# Redesigning an antibody Fv against a 4-oxalocrotonate tautomerase-like domain-containing protein

Target sequence: MPMLDAYIPAGALAADVERSLISELTELLLRHEGADPTDERARAIAWVFLHRPAEVFVAGEITDQPRYRFVASVPEGQFTDARRAALVADVTSAVLRAENGAYPADPNRVWVFTNEIPDGTWGGAGRINTLADIVGYVTGDPDVGRAYAEKTLSARRAVPA

Starting Fv, numbered sequentially along each chain (H: heavy, L: light, with target residues unprefixed): VH: EVQLVESGGGLVQPGGSLRLSCAASGFTLDDYTMHWVRQAPGKGLEWVAYIFIDLDLVSYADSVKGRFTISADTSKNTAYLQMNSLRAEDTAVYYCARQGYEFYKYFDYWGQGTLVTVSS VL: DIQMTQSPSSLSASVGDRVTITCRASQSIWNYLAWYQQKPGKAPKLLIYSKSYLQSGVPSRFSGSRSGTDFTLTISSLQPEDFATYYCQQYFTNPYTFGQGTKVEIK

A model of the two together, with the target as the first chain:
Amino acid sequence: MPMLDAYIPAGALAADVERSLISELTELLLRHEGADPTDERARAIAWVFLHRPAEVFVAGEITDQPRYRFVASVPEGQFTDARRAALVADVTSAVLRAENGAYPADPNRVWVFTNEIPDGTWGGAGRINTLADIVGYVTGDPDVGRAYAEKTLSARRAVPA
Amino acid sequence: EVQLVESGGGLVQPGGSLRLSCAASGFTLDDYTMHWVRQAPGKGLEWVAYIFIDLDLVSYADSVKGRFTISADTSKNTAYLQMNSLRAEDTAVYYCARQGYEFYKYFDYWGQGTLVTVSS
Amino acid sequence: DIQMTQSPSSLSASVGDRVTITCRASQSIWNYLAWYQQKPGKAPKLLIYSKSYLQSGVPSRFSGSRSGTDFTLTISSLQPEDFATYYCQQYFTNPYTFGQGTKVEIK
Repeated sequence: MPMLDAYIPAGALAADVERSLISELTELLLRHEGADPTDERARAIAWVFLHRPAEVFVAGEITDQPRYRFVASVPEGQFTDARRAALVADVTSAVLRAENGAYPADPNRVWVFTNEIPDGTWGGAGRINTLADIVGYVTGDPDVGRAYAEKTLSARRAVPA
Repeated sequence: EVQLVESGGGLVQPGGSLRLSCAASGFTLDDYTMHWVRQAPGKGLEWVAYIFIDLDLVSYADSVKGRFTISADTSKNTAYLQMNSLRAEDTAVYYCARQGYEFYKYFDYWGQGTLVTVSS
Repeated sequence: DIQMTQSPSSLSASVGDRVTITCRASQSIWNYLAWYQQKPGKAPKLLIYSKSYLQSGVPSRFSGSRSGTDFTLTISSLQPEDFATYYCQQYFTNPYTFGQGTKVEIK
């Protein structure tokens, strides 16, 4: 169940290019949380919310170049340091490519946040969905869901503070 | 190149035991889920068991639960099927098969199979 | 368990014919369906996964489609090497189940 809040200023990208970008971002979210981006059940629970900031201020002033903000939310354990770095790099590259030279290619204009939602705290369909529930649903195998969640969450919690 | 080679089939009496082996080459067994699928003479395909090594998870078809045990030895890159309390209806060619993606249970590579005959 | 019903059980066709084989699921399985080809004395070979994606090395004359719970394997122009038995398989939920098979014989 990856979710992305995408903040893209109105007019920064051509409409058809933006739709293609959102499709690419959906696949990047799935890939970098460890899911197959072509899997139908995984795609059905991968959501992107497109937001239009009314204005964006840089150093307290209106900017002449667009700024982009992306907030990713995935279940606990789905991001590693490597997955976070890869997602940040790939989202940044995809956005600059989508600009198609309308602005100087400057990665500083793209910020990406990689959040995990604590297991037992993600509500959907009127109930709590655990990592075990989500993986059991996507794979069609509750035993895989439970085993995956146990291993993933145990490994995360075994790291000393 | 990916190869799967089954061995250990043969003729056995009802109530007997056999251990099948599936030697893998061209890939590392512990990166994949491995399956056993059987085909009775002149019949269709029936899934038997899988081992998901990374998750330390095994699963069995209801028809073999409690009688068959799937395992793997990653140092030998080999999966095994221990078959106990064999019945006439277990007579089949047994294939080992590799799962195509980590979680998707279709089979991209198969061995050539080993025949198990359970007969008095 | 999800039952997969194939039809026909067998068919005879000539080289160059368009051949269709149907597989019906007892419930919705979305696109979690694979097709296998098995020649006599040989192991099954994956042809198609996820309803319609061709496995690497499979000729483009093979295609897959879905209408509701009915899945179709099509061979657009039958070749001599396509003489085989074809199986569908659902992988939507455990246990994974196969159709009974369709034997394609060349006249």

Every structure and binding outcome here came from computation, not experiment.

## Round 1: L:Asn94 to Val

With L:Asn94 to Val, the binder was predicted to hold the target more firmly, and this variant became the incumbent. The CDR-L3 asparagine had hydrogen-bonded to target Asp141. Valine packed against that residue instead and kept the backbone-to-backbone hydrogen bond with Gly140. A compact nonpolar side chain may have suited the spot because it costs less to strip of water.

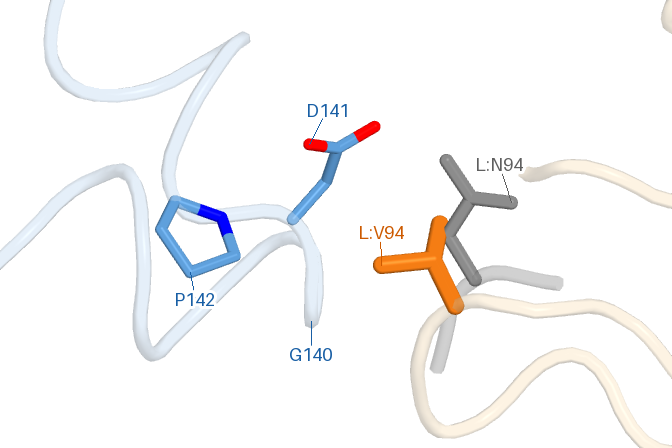
L:Asn94 to Val beside target Gly140 and Asp141, with the old side chain gray, the new one orange and target residues blue. Here and below, any dashes link polar atoms that lie close in one sampled model; the text goes by what most predictions agree on, which may be fewer bonds.

## Round 2: L:Tyr32 to Phe and L:Phe92 to Tyr

Together, these replacements weakened the modelled interaction, so the incumbent stayed. In CDR-L1, phenylalanine still packed on target Asp39 and Arg41 but lost the tyrosine's hydrogen bonds along Asp39 to Arg41. L:Tyr92 kept the old contacts with Arg41, and L:Arg66 gained a salt bridge to Glu40. The lost hydrogen bonds were the likelier cause, though this pair alone could not establish that.

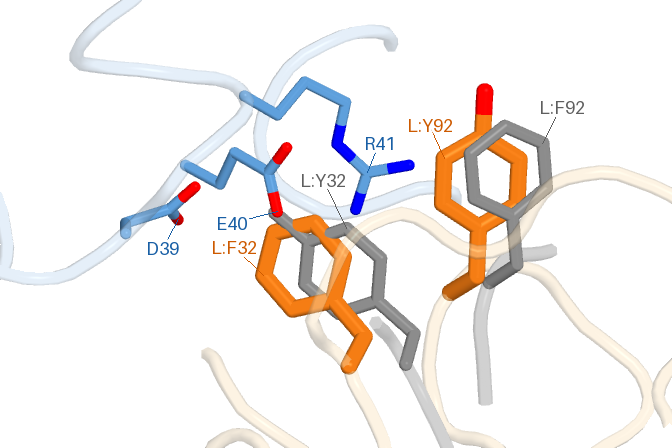
L:Tyr32 to Phe and L:Phe92 to Tyr near target Asp39, Glu40 and Arg41.

## Round 3: H:Lys105 to Leu and L:Tyr32 to Asn

This variant's predicted engagement with the target intensified, and both replacements were carried forward. In CDR-H3, leucine packed on target Thr139, which lysine had only grazed. L:Asn32 gave up the ring's packing but still hydrogen-bonded to Asp39 and Arg41, as an amide that both donates and accepts can do.

The pose also shifted: H:Phe103 traded Val144 for Val135, H:Leu55 reached Lys151, and H:Glu102 formed a salt bridge with Arg83. Neither replacement could be credited separately.

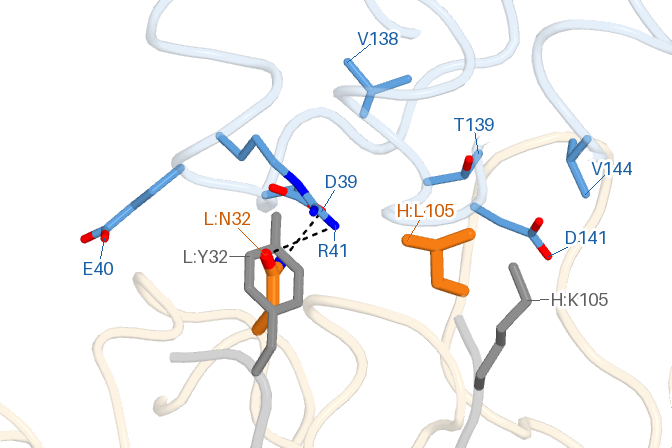
L:Tyr32 to Asn and H:Lys105 to Leu with target Asp39, Arg41 and Thr139.

## Round 4: H:Glu102 to Leu and H:Tyr106 to Arg

When these CDR-H3 replacements were made, computed affinity climbed, and the pair joined the incumbent. H:Leu102 gave up the salt bridge to target Arg83 and made only glancing contacts. H:Arg106 formed a salt bridge with Asp36, which tyrosine had hardly reached. A positive charge plausibly suited this acidic target loop, although the two effects were not separated.

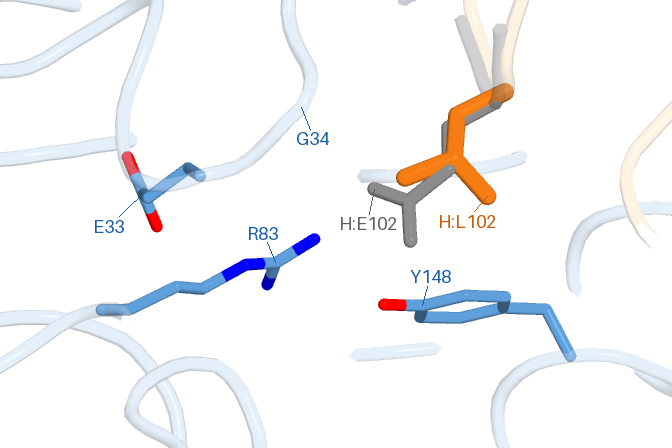
H:Glu102 to Leu near target Gly34, Arg83 and Tyr148.

## Round 5: H:Leu55 to Thr

With H:Leu55 to Thr, the modelled hold was about as firm, and the incumbent was retained. Leucine in CDR-H2 had lain against target Ala147, Tyr148 and Lys151, whereas the shorter threonine reached only Ala147. New packing by H:Tyr50 on Val144 and H:Phe52 on Tyr148 may have compensated.

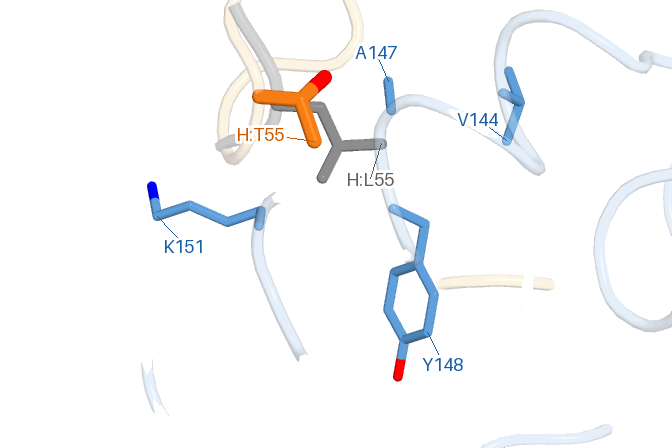
H:Leu55 to Thr beside target Ala147, Tyr148 and Lys151.

## Round 6: L:Phe92 to Tyr

On its own, L:Phe92 to Tyr left the predicted interaction essentially alone and was not adopted. Both rings packed on target Arg41, and the hydrogen bond there came from the binder's backbone, so the hydroxyl added nothing evident. That pointed to L:Phe32 as the problem in round 2, albeit on an earlier incumbent.

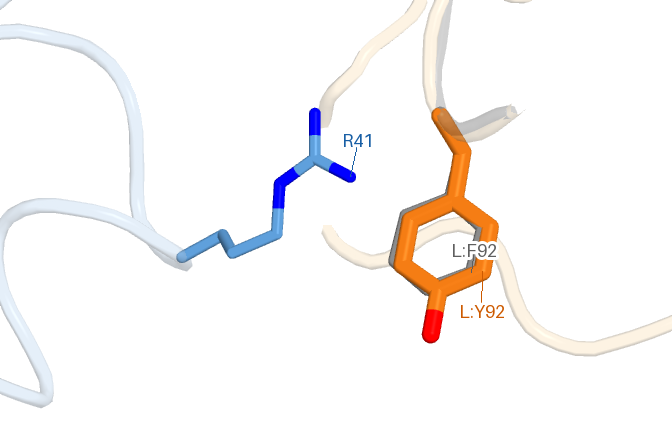
L:Phe92 to Tyr against target Arg41.

## Round 7: H:Arg106 to Tyr and L:Trp30 to Ile

This variant's computed engagement faded, and it was dropped. Restoring tyrosine at H:106 removed the salt bridge to target Asp36. In CDR-L1, isoleucine kept tryptophan's packing on Glu40 and Arg41 but fell short of Ala44. H:Phe103 also lost Tyr148 while gaining Gly34 and Ala35. Either replacement could have been responsible.

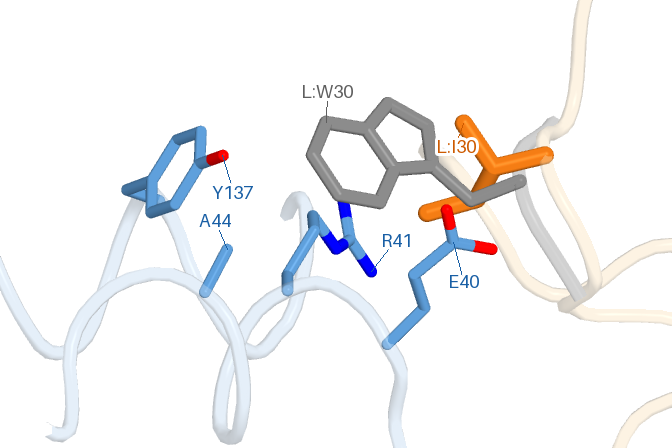
L:Trp30 to Ile near target Glu40, Arg41 and Ala44.

## Round 8: H:Tyr104 to Ile

When H:Tyr104 became Ile, predicted affinity was roughly preserved, and the incumbent stood. Tyrosine had hydrogen-bonded to the backbone of target Ala35 and packed along Ala35, Asp36 and Pro37. Isoleucine kept only the packing on Asp36. The contacts did not explain why so much could go at so little cost.

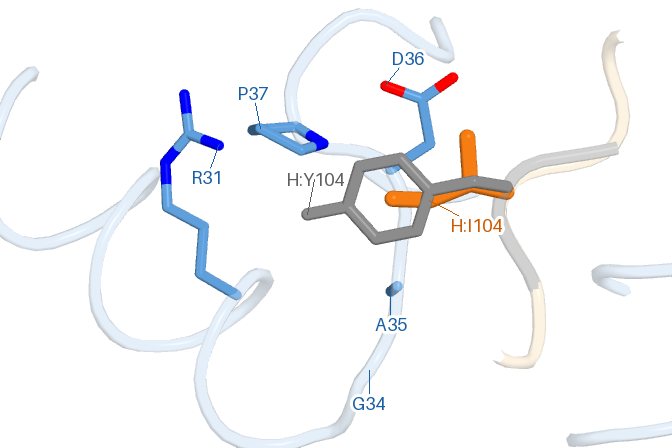
H:Tyr104 to Ile beside target Ala35, Asp36 and Pro37.

## Round 9: H:Phe103 to Ser and L:Ser50 to His

With these replacements, the binder was predicted to hold the target far less firmly, and both were discarded. The complex could not be modelled with confidence, so only the old contacts offered clues. H:Phe103 had packed among target Val135, Thr139 and Tyr148, a surface serine is too small to cover. L:Ser50 in CDR-L2 had hydrogen-bonded to the side chain and backbone of Thr38, where histidine might have been too bulky.

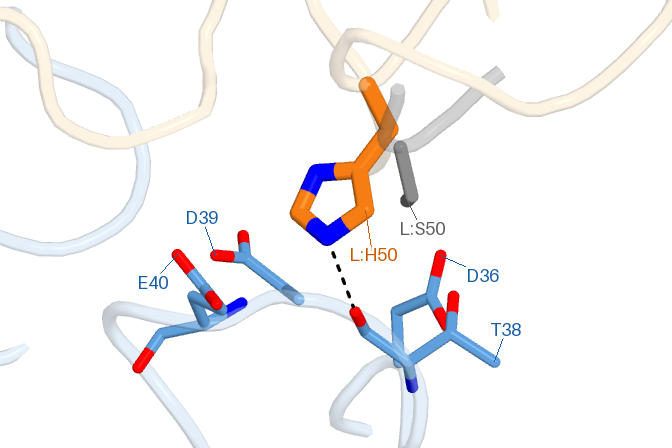
L:Ser50 to His near target Thr38 and Asp39.

## Round 10: H:Leu102 to Arg and L:Thr93 to Lys

This pair left the modelled interaction about where it was and was not kept. H:Arg102 put a positive charge near target Arg83, and L:Lys93 in CDR-L3 lost threonine's hydrogen bond to the Gly140 backbone. Both looked unfavorable, but these long, flexible side chains may have had room to turn toward solvent.

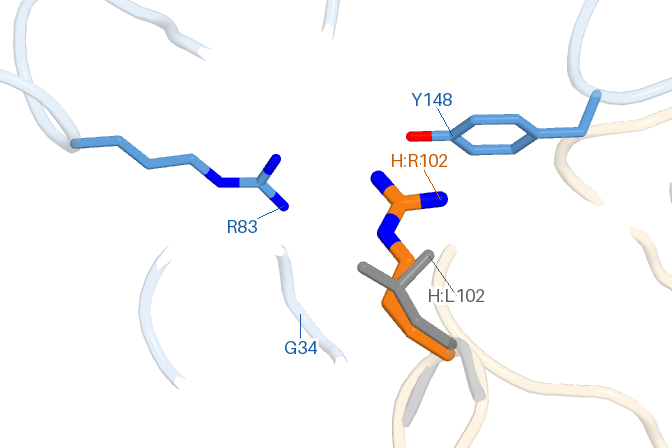
H:Leu102 to Arg near target Gly34, Arg83 and Tyr148.

## Round 11: H:Leu105 to Ala and L:Ser50 to Thr

The variant's predicted engagement fell sharply, leaving the incumbent in place. Alanine lost leucine's packing on target Thr139 and found no lasting contact. L:Thr50 still packed on Thr38 but made none of serine's hydrogen bonds, perhaps because its extra methyl group misaligned the hydroxyl. H:Tyr104 also let go of Ala35. The blame could not be divided between the two replacements.

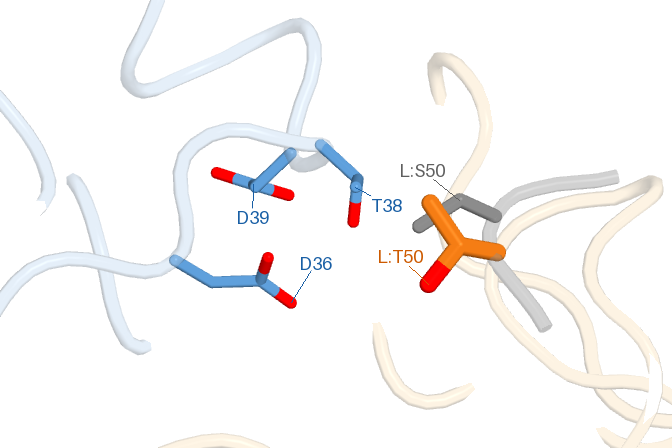
L:Ser50 to Thr beside target Asp36, Thr38 and Asp39.

## Round 12: H:Leu102 to Ile

With isoleucine at H:102, computed affinity held about level, so leucine stayed. Isoleucine packed on target Tyr148, which leucine had merely brushed, while H:Phe52 lost its packing on Val144. Since leucine, isoleucine and, in a pair, arginine all fared alike, this position appeared permissive.

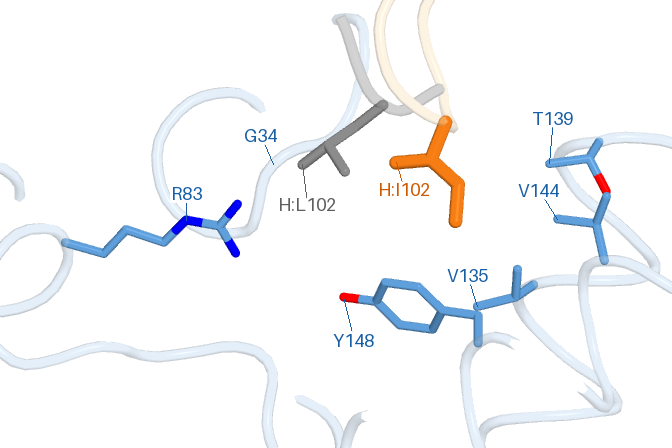
H:Leu102 to Ile near target Arg83 and Tyr148.

## Round 13: H:Thr28 to Ser and L:Trp30 to Leu

With these two, the binder was expected to hold the target about as firmly, and the incumbent remained. Neither residue at H:28, in CDR-H1, made a persistent contact. L:Leu30 packed on target Glu40 and Arg41 but missed Ala44, just as isoleucine had. That suggested the decline in round 7 owed more to losing H:Arg106, although isoleucine's different branching could also have mattered.

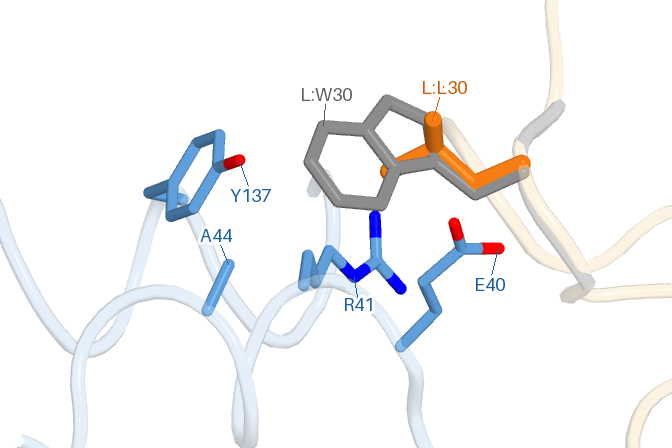
L:Trp30 to Leu near target Glu40, Arg41 and Ala44.

## Round 14: L:Asn32 to Asp and L:Tyr96 to Thr

These replacements greatly weakened the predicted interaction and were rejected. No reliable binding geometry emerged. L:Asn32 had hydrogen-bonded to target Asp39 and Arg41, and aspartate would bring a negative charge next to Asp39. L:Tyr96 in CDR-L3 had hydrogen-bonded to the Thr139 backbone, probably beyond threonine's reach.

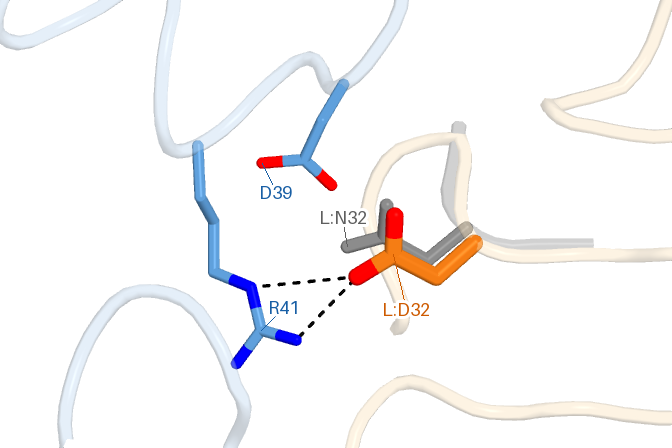
L:Asn32 to Asp beside target Asp39 and Arg41.

## Round 15: L:Asn32 to Asp and L:Phe92 to Tyr

This variant's modelled engagement dropped steeply, and the incumbent was unchanged. L:Asp32 formed a salt bridge with target Arg41 but sat close to the like-charged Asp39, and L:Asn31 lost a hydrogen bond to the Thr38 backbone. L:Tyr92 kept the usual Arg41 contacts and had been neutral alone in round 6, which implicated the aspartate. Repulsion from Asp39 apparently outweighed the new salt bridge.

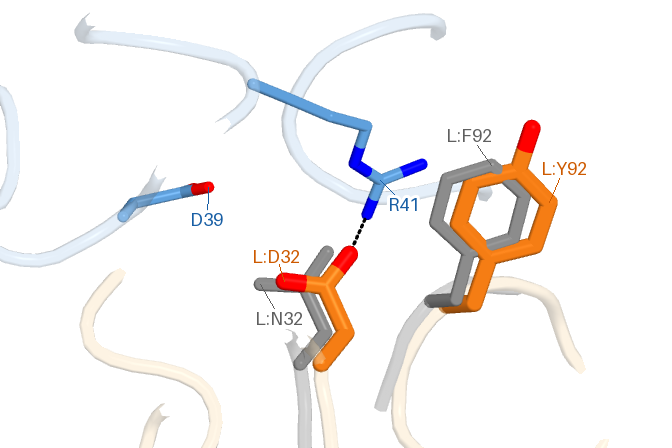
L:Asn32 to Asp and L:Phe92 to Tyr with target Asp39 and Arg41.

## Round 16: H:Asp54 to Ala and L:Thr93 to Ser

When these replacements were made, predicted affinity was largely preserved, and neither was adopted. Alanine in CDR-H2 lost aspartate's salt bridge, backbone hydrogen bond and packing with target Lys151. L:Ser93 lost the hydrogen bond to the Gly140 backbone. These contacts may have been exposed enough for water to substitute for them.

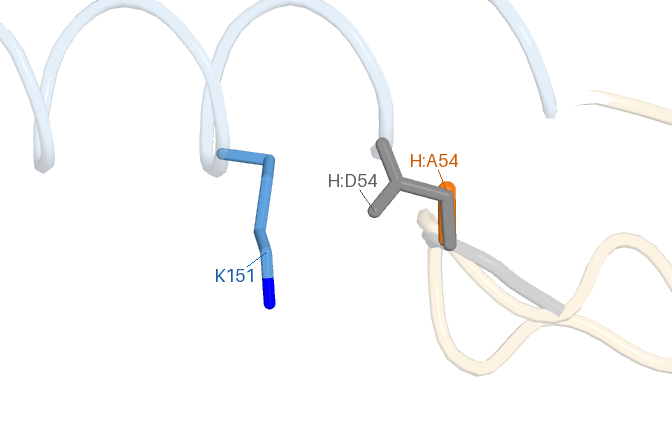
H:Asp54 to Ala beside target Lys151.

## The best design

The incumbent from round 4 was the best overall. It carried L:Tyr32 to Asn, L:Asn94 to Val, H:Glu102 to Leu, H:Lys105 to Leu and H:Tyr106 to Arg, and was predicted to bind far better than the starting Fv, with a confidently modelled interface.

Its sequences: VH: EVQLVESGGGLVQPGGSLRLSCAASGFTLDDYTMHWVRQAPGKGLEWVAYIFIDLDLVSYADSVKGRFTISADTSKNTAYLQMNSLRAEDTAVYYCARQGYLFYLRFDYWGQGTLVTVSS VL: DIQMTQSPSSLSASVGDRVTITCRASQSIWNNLAWYQQKPGKAPKLLIYSKSYLQSGVPSRFSGSRSGTDFTLTISSLQPEDFATYYCQQYFTVPYTFGQGTKVEIK

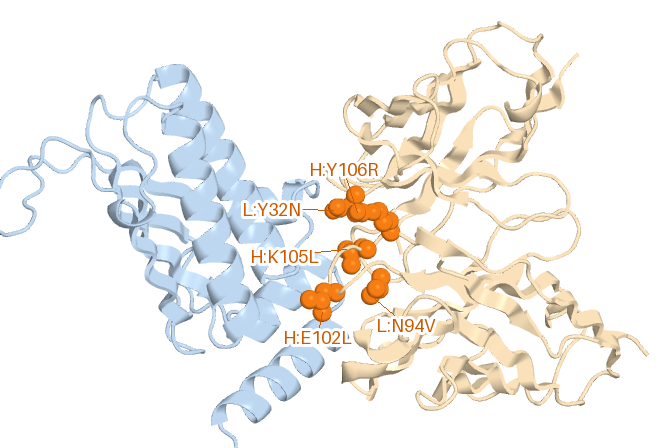
The whole final complex, with the target pale blue, the binder pale orange and side chains that differ from the start as orange spheres.

## What this target wants from a binder

Along the target loop from Asp36 to Glu40 and the adjoining Arg41, the predictions favored well-matched polar groups. These were a neutral hydrogen-bonding side chain at L:32 between Asp39 and Arg41, a small serine at L:50 against Thr38, and arginine at H:106 facing Asp36.

Around target Val135, Thr139, Asp141 and Tyr148, they favored nonpolar packing from H:Phe103, H:Leu105 and L:Val94, with L:Tyr96 reaching the Thr139 backbone. Of all these preferences, only valine at L:94 was tested alone, so the others rested on paired replacements.

H:54, H:55, H:102, H:104, L:92 and L:93 tolerated the alternatives tried on the best design, and L:30 accepted leucine, so a visible contact was not always a necessary one. The clearest thing to avoid was a negative charge at L:32. Phenylalanine there, shrinking H:103 or H:105, and replacing L:Ser50 or L:Tyr96 also accompanied weaker predicted binding.